# Reading an interface one replacement at a time: a minibinder for immunity protein 26

The target is immunity protein 26 from Bacteria, possibly one domain of a longer protein. Immunity proteins typically protect a bacterium from toxins made by its own kind.

Target sequence: MELRTNLQYLKKSNKAPRPGDVFVLRPPTDRYLFGRVIGVDLQFPKAPMSGAMLVYIYSVEREDKQPPLDELTPDRLLVPPIYTNKKGWTVGIFETVLHRELERADELERYCFWDGLRKKYVNEEREVLPQRFEPCGTWGLVSYRMLDDMVSDALGIERAPEHPNDNRND

The site is built mostly from loops. The target offers greasy surface at Phe44, Pro48, Met49, Leu117, Leu141 and Met146, the last of these on a helix. Beside it lies a polar stretch from Glu162 to Asn169, with acidic groups at Glu162 and Asp166. A good partner must therefore cover hydrophobic side chains and also answer charge and hydrogen-bonding groups.

The binder is a 68-residue minibinder that meets this surface largely with its strands and the loops between them.

Starting binder sequence: MLTIEYSDLEPPIIQIEYDGNLEKIKKIIKKNFGKDVAIYGRKVEVELDSKQQVKDLIKILKKKYKVA

Predicted starting complex, target first:
Amino acid sequence: MELRTNLQYLKKSNKAPRPGDVFVLRPPTDRYLFGRVIGVDLQFPKAPMSGAMLVYIYSVEREDKQPPLDELTPDRLLVPPIYTNKKGWTVGIFETVLHRELERADELERYCFWDGLRKKYVNEEREVLPQRFEPCGTWGLVSYRMLDDMVSDALGIERAPEHPNDNRND
Amino acid sequence: MLTIEYSDLEPPIIQIEYDGNLEKIKKIIKKNFGKDVAIYGRKVEVELDSKQQVKDLIKILKKKYKVA
């Protein structure tokens, strides 16, 4: 399969991710990053689009796929929280390696997202916040391609090239 | 190539992912529907007035772009 991401192929799966799943990502740095599934099948307005998942991606790196669970905490996010779909698993750039039930300490107490349609900062229920706070994500469904760009930016790596086809109107 | 996703809500939200010039997508939407868009990453996002407008937008885009 030809992937257009810096994140490298690991293993395809059609198995539905669950809250508490820990997954690995492999950037082109010979290190593994880790993520955590926080919510699945979220319904608007608890997500920007119904059916979305909420995930964390941590700044913690390892040379193997064994997640250092005690270090996978919400104060160590590489990028702000992400609403995404399961396509990262189906194309094989995310690989679930462990499941552990979520506890309150695993989750941020509050969320901030930029809602570009309303030009307001919102929380995880699309309620307007009085001001921006960090970490501040995007109120929008993030594809695995966009997630790859976010991770690349955070690691200081040049983003993967644009798809080579079908730019005839540009 | 465009990738298009839209909600089954009223009013519907449509998201268009494109590796090329997103400003062209923004202009098409403004011209045909009078709507402002959000742009983030590789996506244009817009709230339309009806599911019929979603169908109309997809039809317009298919005339100019390959849609996945």

In the starting model, the binder's Leu9 lies against the target's Phe44, Ala38 against Gly116 and Leu117, and Tyr40 against Thr138, Gly140 and Met146. Structures and outcomes alike are computed, each verdict resting on how a structure prediction model judged the interface; nothing here is measured. In each round, replacements are made on the parent, the best design so far, and a variant becomes the new parent only if it is predicted to be better.

## 1. p.Pro11Gln

The first round replaces Pro11, in a binder loop, with glutamine. The variant outperforms the parent in silico and becomes the new parent. Neither side chain has a steady contact with the target, so any benefit is indirect. Elsewhere, the binder's Ile13 now meets the target's Phe44, while its Asp19 comes near Glu162, an acid beside an acid. The hydrophobic contact may help, but the contacts don't settle the matter.

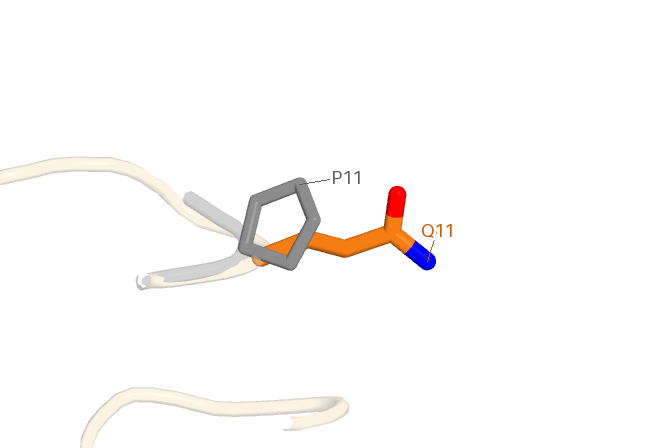
Close-up of p.Pro11Gln, with the old side chain in gray and the new one in orange; no target residue (blue) is close enough to be drawn. Throughout, dashed lines are the polar contacts of just the one model drawn; the description keeps to bonds found in a majority of the models.

## 2. p.Tyr18His

Here Tyr18, on the second strand, becomes histidine. Computed binding is essentially unchanged, and the parent stays. Tyr18 makes only light contact with the target's Asp166, Asn167, Asn169 and Asp170; His18 keeps only a light touch on Asp166. So little is at stake in either case that a flat result seems reasonable.

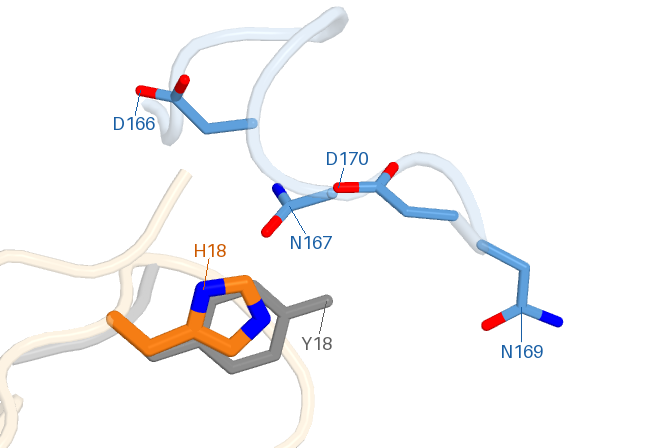
Close-up of p.Tyr18His near the target's Asp166, Asn167, Asn169 and Asp170.

## 3. p.Asp19Ser

This round puts serine in place of Asp19, in the loop after the second strand. Computed binding goes up by a large margin, and the variant is the new parent. Asp19 sits close to two target acids, Glu162 and Asp166, though its side chain also hydrogen-bonds to the backbone of His163 and its own backbone to Asn167. Ser19 keeps only the contact with Glu162. Relief from like-charge repulsion probably outweighs the lost hydrogen bonds. Elsewhere, the binder's Glu17 gains Met146 and its Arg42 gives up a salt bridge with Asp149.

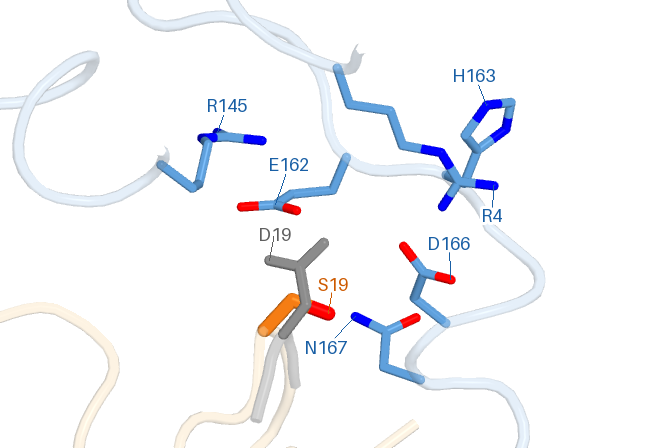
Close-up of p.Asp19Ser, with the target's Arg4, Arg145, Glu162, His163, Asp166 and Asn167.

## 4. p.Tyr18Ser/p.Gly20Lys/p.Arg42Val/p.Lys43Trp

Four replacements arrive together, and the variant underperforms the parent in silico by a wide margin, so it is dropped. In the parent, Tyr18 contacts Asn167 and hydrogen-bonds to Asp170, while Gly20 lightly touches both. Arg42 forms a salt bridge with Glu162, and the Lys43 side chain hydrogen-bonds to the backbone of Leu141 and rests on Met146. The variant has no dependable modelled placement, so its new contacts can't be read. Valine carries no charge to pair with Glu162, which may contribute, but the four effects can't be separated.

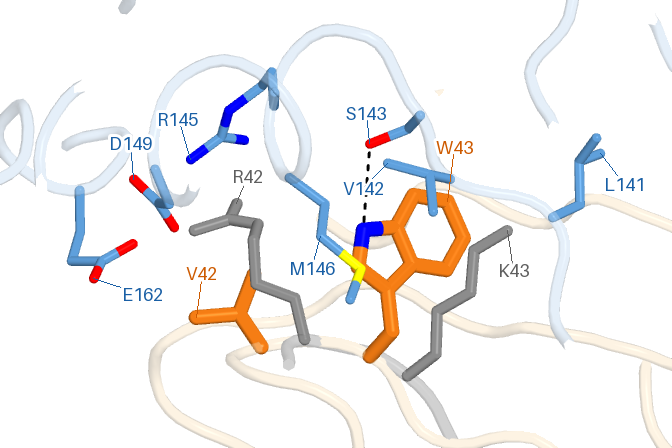
Close-up of p.Lys43Trp and p.Arg42Val, with the target's Leu141, Val142, Ser143, Arg145, Met146, Asp149 and Glu162.

## 5. p.Gly20Leu/p.Ala38Trp/p.Tyr40Ser/p.Val46Tyr

This set is expected to reduce affinity severely, and the parent is kept. Ala38 fits against the target's Gly116 and Leu117. Tyr40 covers Thr138, Gly140 and Met146, and its side chain hydrogen-bonds to the backbone of Leu141. Gly20 and Val46 have only slight contacts. Again the model gives no trustworthy placement. Serine is much too small to cover what Tyr40 covers, a likely part of the problem, though no single replacement can be blamed.

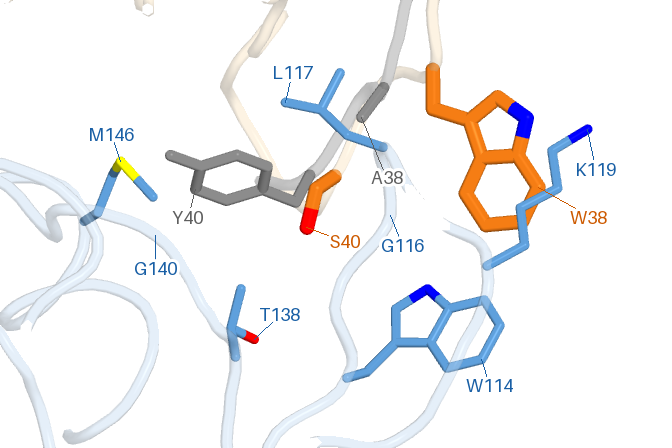
Close-up of p.Tyr40Ser and p.Ala38Trp, laid onto the earlier design's pose, with the target's Trp114, Gly116, Leu117, Lys119, Thr138, Gly140 and Met146.

## 6. p.Glu17Asp

Glu17, on the second strand, is shortened to aspartate. Computed binding goes down sharply, and the parent stands. Glu17 hydrogen-bonds to the target's Ser143 and also lies along Met146. Asp17 keeps the hydrogen bond but loses Met146, perhaps because its side chain is shorter. The binder's Gln15 picks up Leu141, which evidently doesn't compensate. The drop looks larger than one lost contact would suggest.

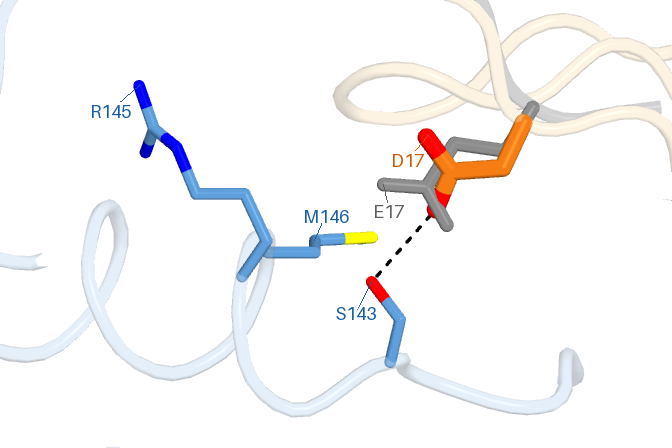
Close-up of p.Glu17Asp, with the target's Ser143, Arg145 and Met146.

## 7. p.Glu45Asp

The same shortening is now made at position 45, on the fourth strand. The variant underperforms the parent in silico and is set aside. Both Glu45 and Asp45 rest against the target's Leu117. Around them, Gln11 gains Phe44, and Gln15 and Lys43 gain Leu141, while Leu9 loses Phe44 and Glu17 loses Met146. With gains and losses this mixed, the contacts don't explain the result.

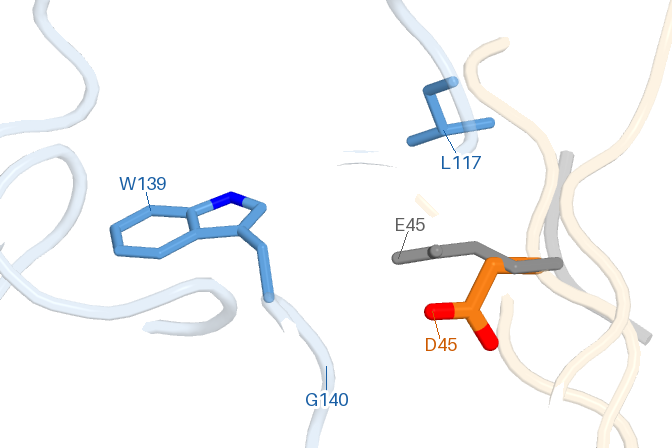
Close-up of p.Glu45Asp, with the target's Leu117, Trp139 and Gly140.

## 8. p.Leu9Glu/p.Gln15Asn/p.Asn21Asp/p.Glu45Tyr

This combination is expected to reduce affinity strongly, so the parent is unchanged. Leu9 gives up Phe44, and Glu9 hydrogen-bonds to Ser50 instead. Asn15 touches Met49 more lightly than Gln15 does. Asn21 loses its contact and backbone hydrogen bond with Asp170; an acid placed there would tend to be repelled by that target acid. Tyr45, by contrast, gains Pro48, including a side-chain hydrogen bond to its backbone, and keeps Leu117. Nearby, Tyr40 trades its hydrogen bond to the Leu141 backbone for others to the backbones of Gly116 and Trp139, and Glu17 loses Met146. The shares of blame remain unknown.

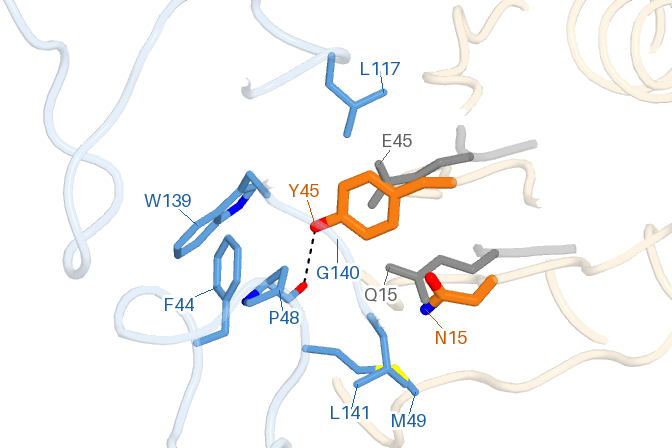
Close-up of p.Glu45Tyr and p.Gln15Asn, with the target's Phe44, Pro48, Met49, Leu117, Trp139, Gly140 and Leu141.

## 9. p.Leu9Trp

Leu9 alone is replaced, by tryptophan. Computed binding goes down, and the parent remains. Leu9 rests on the target's Phe44, whereas Trp9 has no steady contact at all, and Ile13 loses Phe44 too. Although tryptophan is aromatic and hydrophobic, it is probably too bulky for the place leucine occupies.

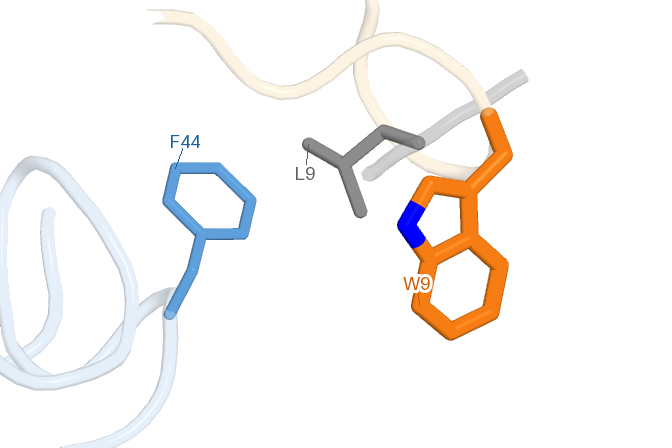
Close-up of p.Leu9Trp beside the target's Phe44.

## 10. p.Glu5Asp

On the first strand, Glu5 becomes aspartate. The variant is expected to reduce affinity, and it is not carried forward. Glu5 lightly touches Met49, Asn85, Lys87 and Leu141. Asp5 sits more firmly on Met49 and Leu141 but no longer reaches Asn85 or Lys87, and Ile13 gains Leu117. Moving an acid away from the basic Lys87 may cost more than the added contacts return.

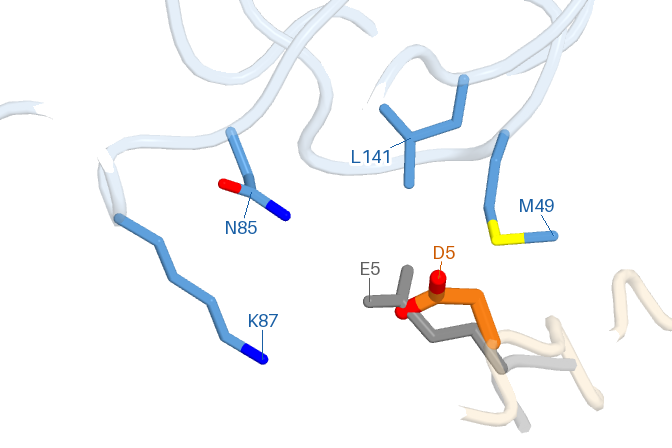
Close-up of p.Glu5Asp, with the target's Met49, Asn85, Lys87 and Leu141.

## 11. p.Tyr65Phe

Near the binder's C-terminus, Tyr65 becomes phenylalanine, which removes only a hydroxyl group. Even so, the variant underperforms in silico, and the parent is retained. Tyr65 lightly touches the target's Asp170; Phe65 has no steady contact. Loss of a polar group near an acid is a possible reason, but so slight a contact explains little.

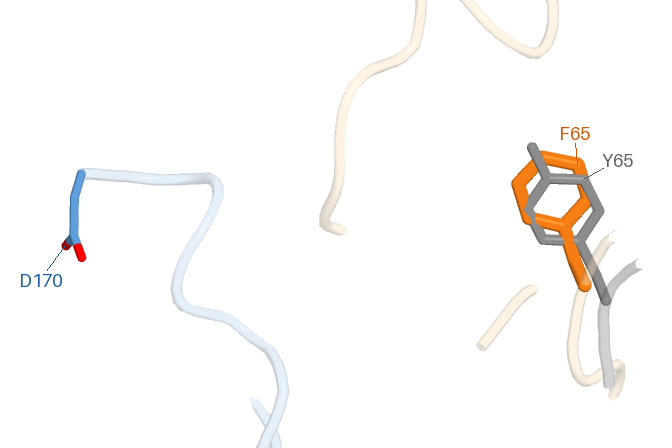
Close-up of p.Tyr65Phe beside the target's Asp170.

## 12. p.Glu5Thr/p.Leu9Ile/p.Glu45Arg/p.Glu47Phe

With these four replacements, computed binding falls steeply, and the parent holds. In the parent, Glu5 touches Met49, Asn85, Lys87 and Leu141, Leu9 covers Phe44, Glu45 lies on Leu117, and Glu47 grazes Leu117. No reliable placement emerges for the variant. Threonine does remove the negative charge near Lys87, a plausible cost, but the contributions can't be told apart.

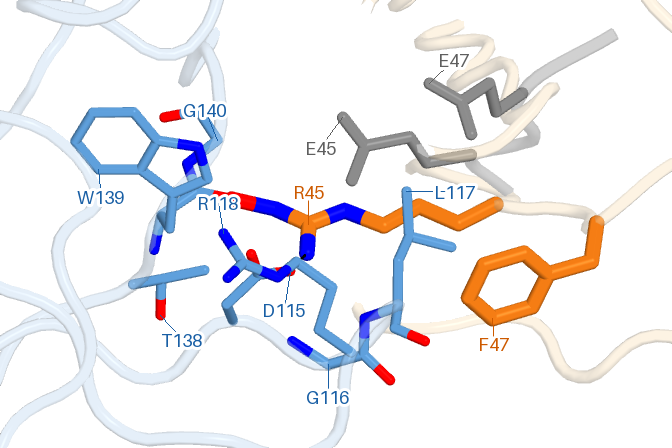
Close-up of p.Glu45Arg and p.Glu47Phe, with the target's Asp115, Gly116, Leu117, Arg118, Thr138, Trp139 and Gly140.

## 13. p.Glu5Asp/p.Glu17Asp/p.Tyr40Phe/p.Glu45Tyr

This quartet outperforms the parent in silico and becomes the new parent, although two of its members, p.Glu5Asp and p.Glu17Asp, are predicted to be harmful alone in the earlier parent. The binder shifts on the target. Asp5 now hydrogen-bonds to Asn167, and Asp17 leaves Ser143 and Met146 to rest on Asn167. Phe40 keeps Thr138, Gly140 and Met146 without the hydrogen bond to Leu141. Tyr45 spans Pro48, Met49 and Leu117 and hydrogen-bonds to the backbone of Pro48.

Elsewhere, Tyr6 gains Met49 and a side-chain hydrogen bond to the backbone of Ser50, and Gln11 takes over Phe44 from Leu9. Arg42 loses Arg145 and Met146. Tyrosine's larger aromatic surface at position 45 may help, but the credit belongs to the set.

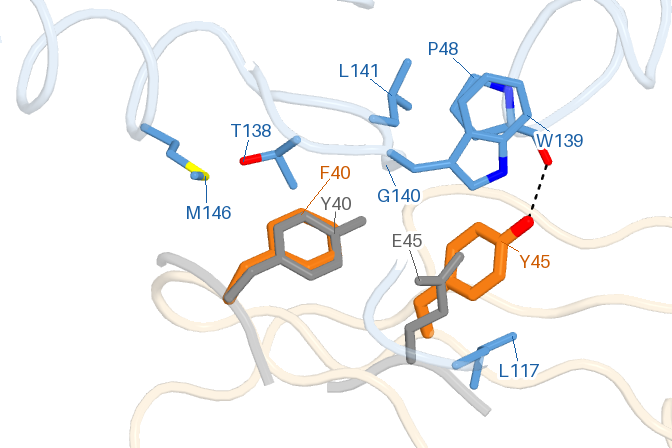
Close-up of p.Tyr40Phe and p.Glu45Tyr, with the target's Pro48, Leu117, Trp139, Thr138, Gly140, Leu141 and Met146.

## 14. p.Asp17Leu

Asp17 is exchanged for leucine. Computed binding goes down by a large margin, and the parent stays. Asp17 rests against the target's Asn167, but Leu17 finds no steady contact. Arg42 also loses its salt bridge with Asp166, and Lys43 its hydrogen bond to Ser143. A greasy side chain is probably a poor match for this polar neighborhood.

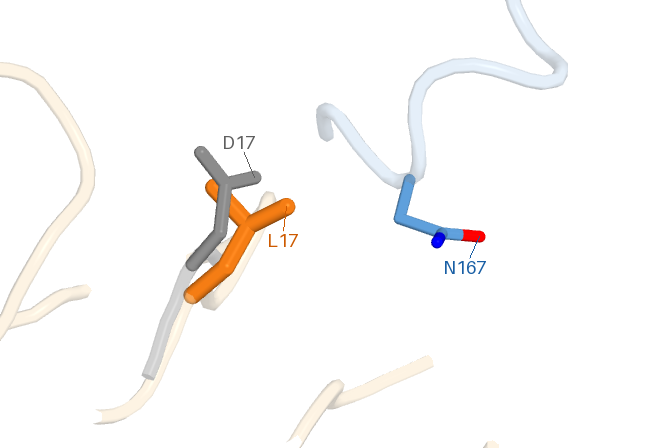
Close-up of p.Asp17Leu beside the target's Asn167.

## 15. p.Ile13Thr

On the second strand, threonine replaces Ile13. The variant is expected to reduce affinity greatly, and it goes no further. Both side chains meet the target's Met49, yet the binder shifts. Asp5 turns to Met49 and Leu141, and Asp17 hydrogen-bonds to Ser143, while Tyr6 loses Met49 and the Ser50 backbone and Arg42 loses Asp166. Threonine is smaller and more polar than isoleucine, so it likely anchors less well against methionine.

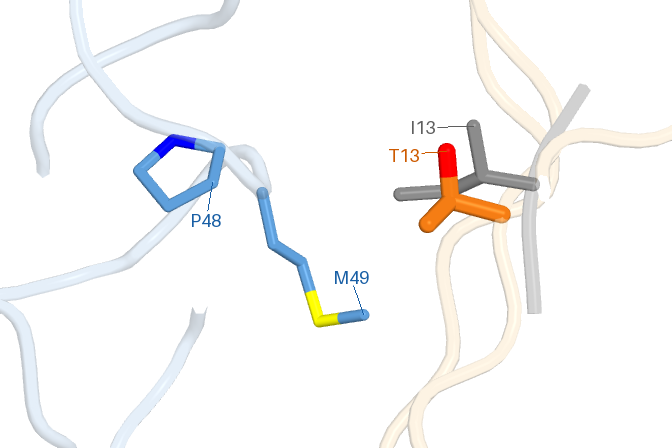
Close-up of p.Ile13Thr, with the target's Pro48 and Met49.

## 16. p.Lys63Glu

Lys63, on the second helix, becomes glutamate, a full reversal of charge. Computed binding stays about level, and the parent is kept. Neither residue has a steady contact with the target, which is probably why even this change goes almost unnoticed.

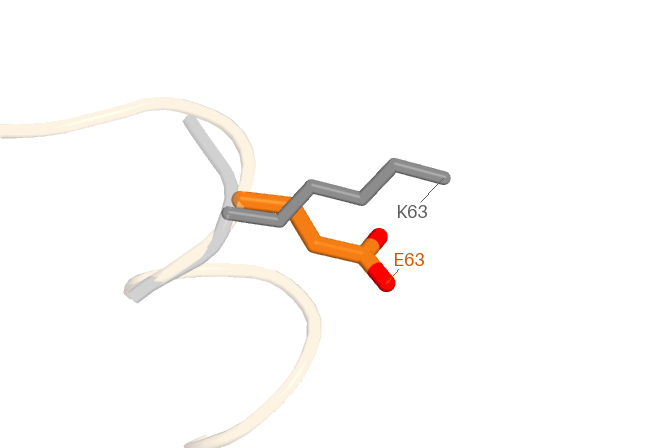
Close-up of p.Lys63Glu; no target residue is close enough to be drawn.

## 17. p.Tyr6Val/p.Asp17Gln/p.Asp36Val/p.Val46Ile

These four replacements together underperform the parent in silico by a wide margin, so the parent stands. Tyr6 covers Met49 and hydrogen-bonds through its side chain to the backbone of Ser50. Asp17 rests on Asn167, and Asp36 and Val46 only skim Leu117. The variant's placement is too uncertain to interpret. Valine cannot make Tyr6's side-chain hydrogen bond, a likely loss, but its share is not isolated.

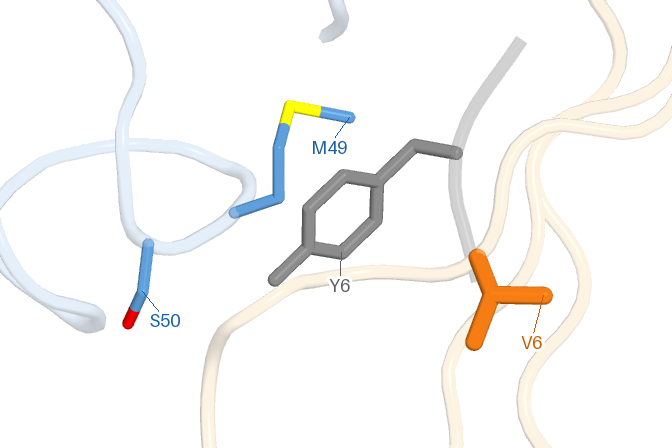
Close-up of p.Tyr6Val, laid onto the earlier design's pose, with the target's Met49 and Ser50.

## 18. p.Lys43Tyr

Lys43, on the fourth strand, is replaced by tyrosine. Computed binding drops heavily, and the parent is retained. Lys43 hydrogen-bonds to the target's Ser143 and Asn167 and lies against Met146. Tyr43 still touches Ser143 and Met146 but makes neither hydrogen bond. Tyr6 loses Met49 and the Ser50 backbone, and Tyr45 loses Met49. The bulkier ring probably fits less well here than lysine's slender chain.

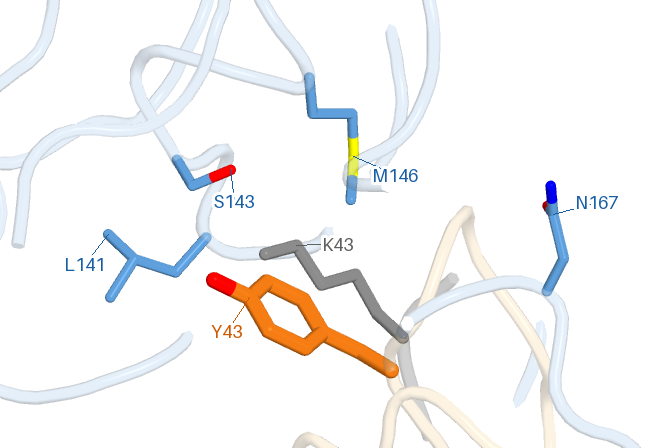
Close-up of p.Lys43Tyr, with the target's Leu141, Ser143, Met146 and Asn167.

## The overall best design

The best design is the variant from round 13, which is predicted to be far better than the starting binder. It combines p.Glu5Asp, p.Pro11Gln, p.Glu17Asp, p.Asp19Ser, p.Tyr40Phe and p.Glu45Tyr.

Final binder sequence: MLTIDYSDLEQPIIQIDYSGNLEKIKKIIKKNFGKDVAIFGRKVYVELDSKQQVKDLIKILKKKYKVA

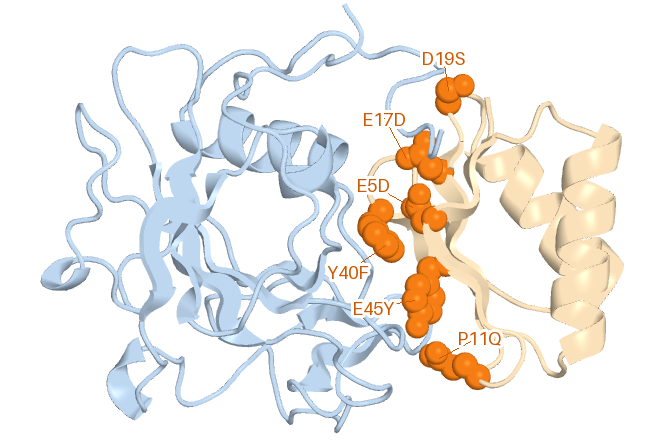
The whole final complex, with the target in pale blue, the binder in pale orange and the side chains that differ from the start as orange spheres.

## What this target wants from a binder

The predictions favor a hydrophobic core flanked by selective polar contacts. Around the target's Met49, position 13 wants a greasy side chain such as isoleucine; threonine alone is predicted to be costly. Tyr6 adds an aromatic ring and a hydrogen bond to the Ser50 backbone, though its replacement is tested only in company.

Position 40 appears to want a large aromatic against Thr138, Gly140 and Met146, and position 45 seems to suit tyrosine across Pro48 and Leu117. Both lessons rest on combined replacements, and Tyr45 also appears in a failing set. Small Ala38 fits beside Gly116 and Leu117.

Near the polar stretch, lysine at position 43 is favored over tyrosine, and Arg42 can pair with Asp166. Position 19 prefers uncharged serine to an acid near Glu162 and Asp166. Positions 5 and 17 depend on context: aspartate is unfavorable alone in the earlier parent but part of the successful quartet, where Asp17 is then strongly preferred to leucine.

What to avoid, then, is acid crowded against the target's acids, a greasy side chain facing Asn167, and bulk where a slimmer chain already fits, as at positions 9 and 43. Positions without steady contacts, such as 63, offer little leverage, although Pro11Gln shows that an indirect effect remains possible.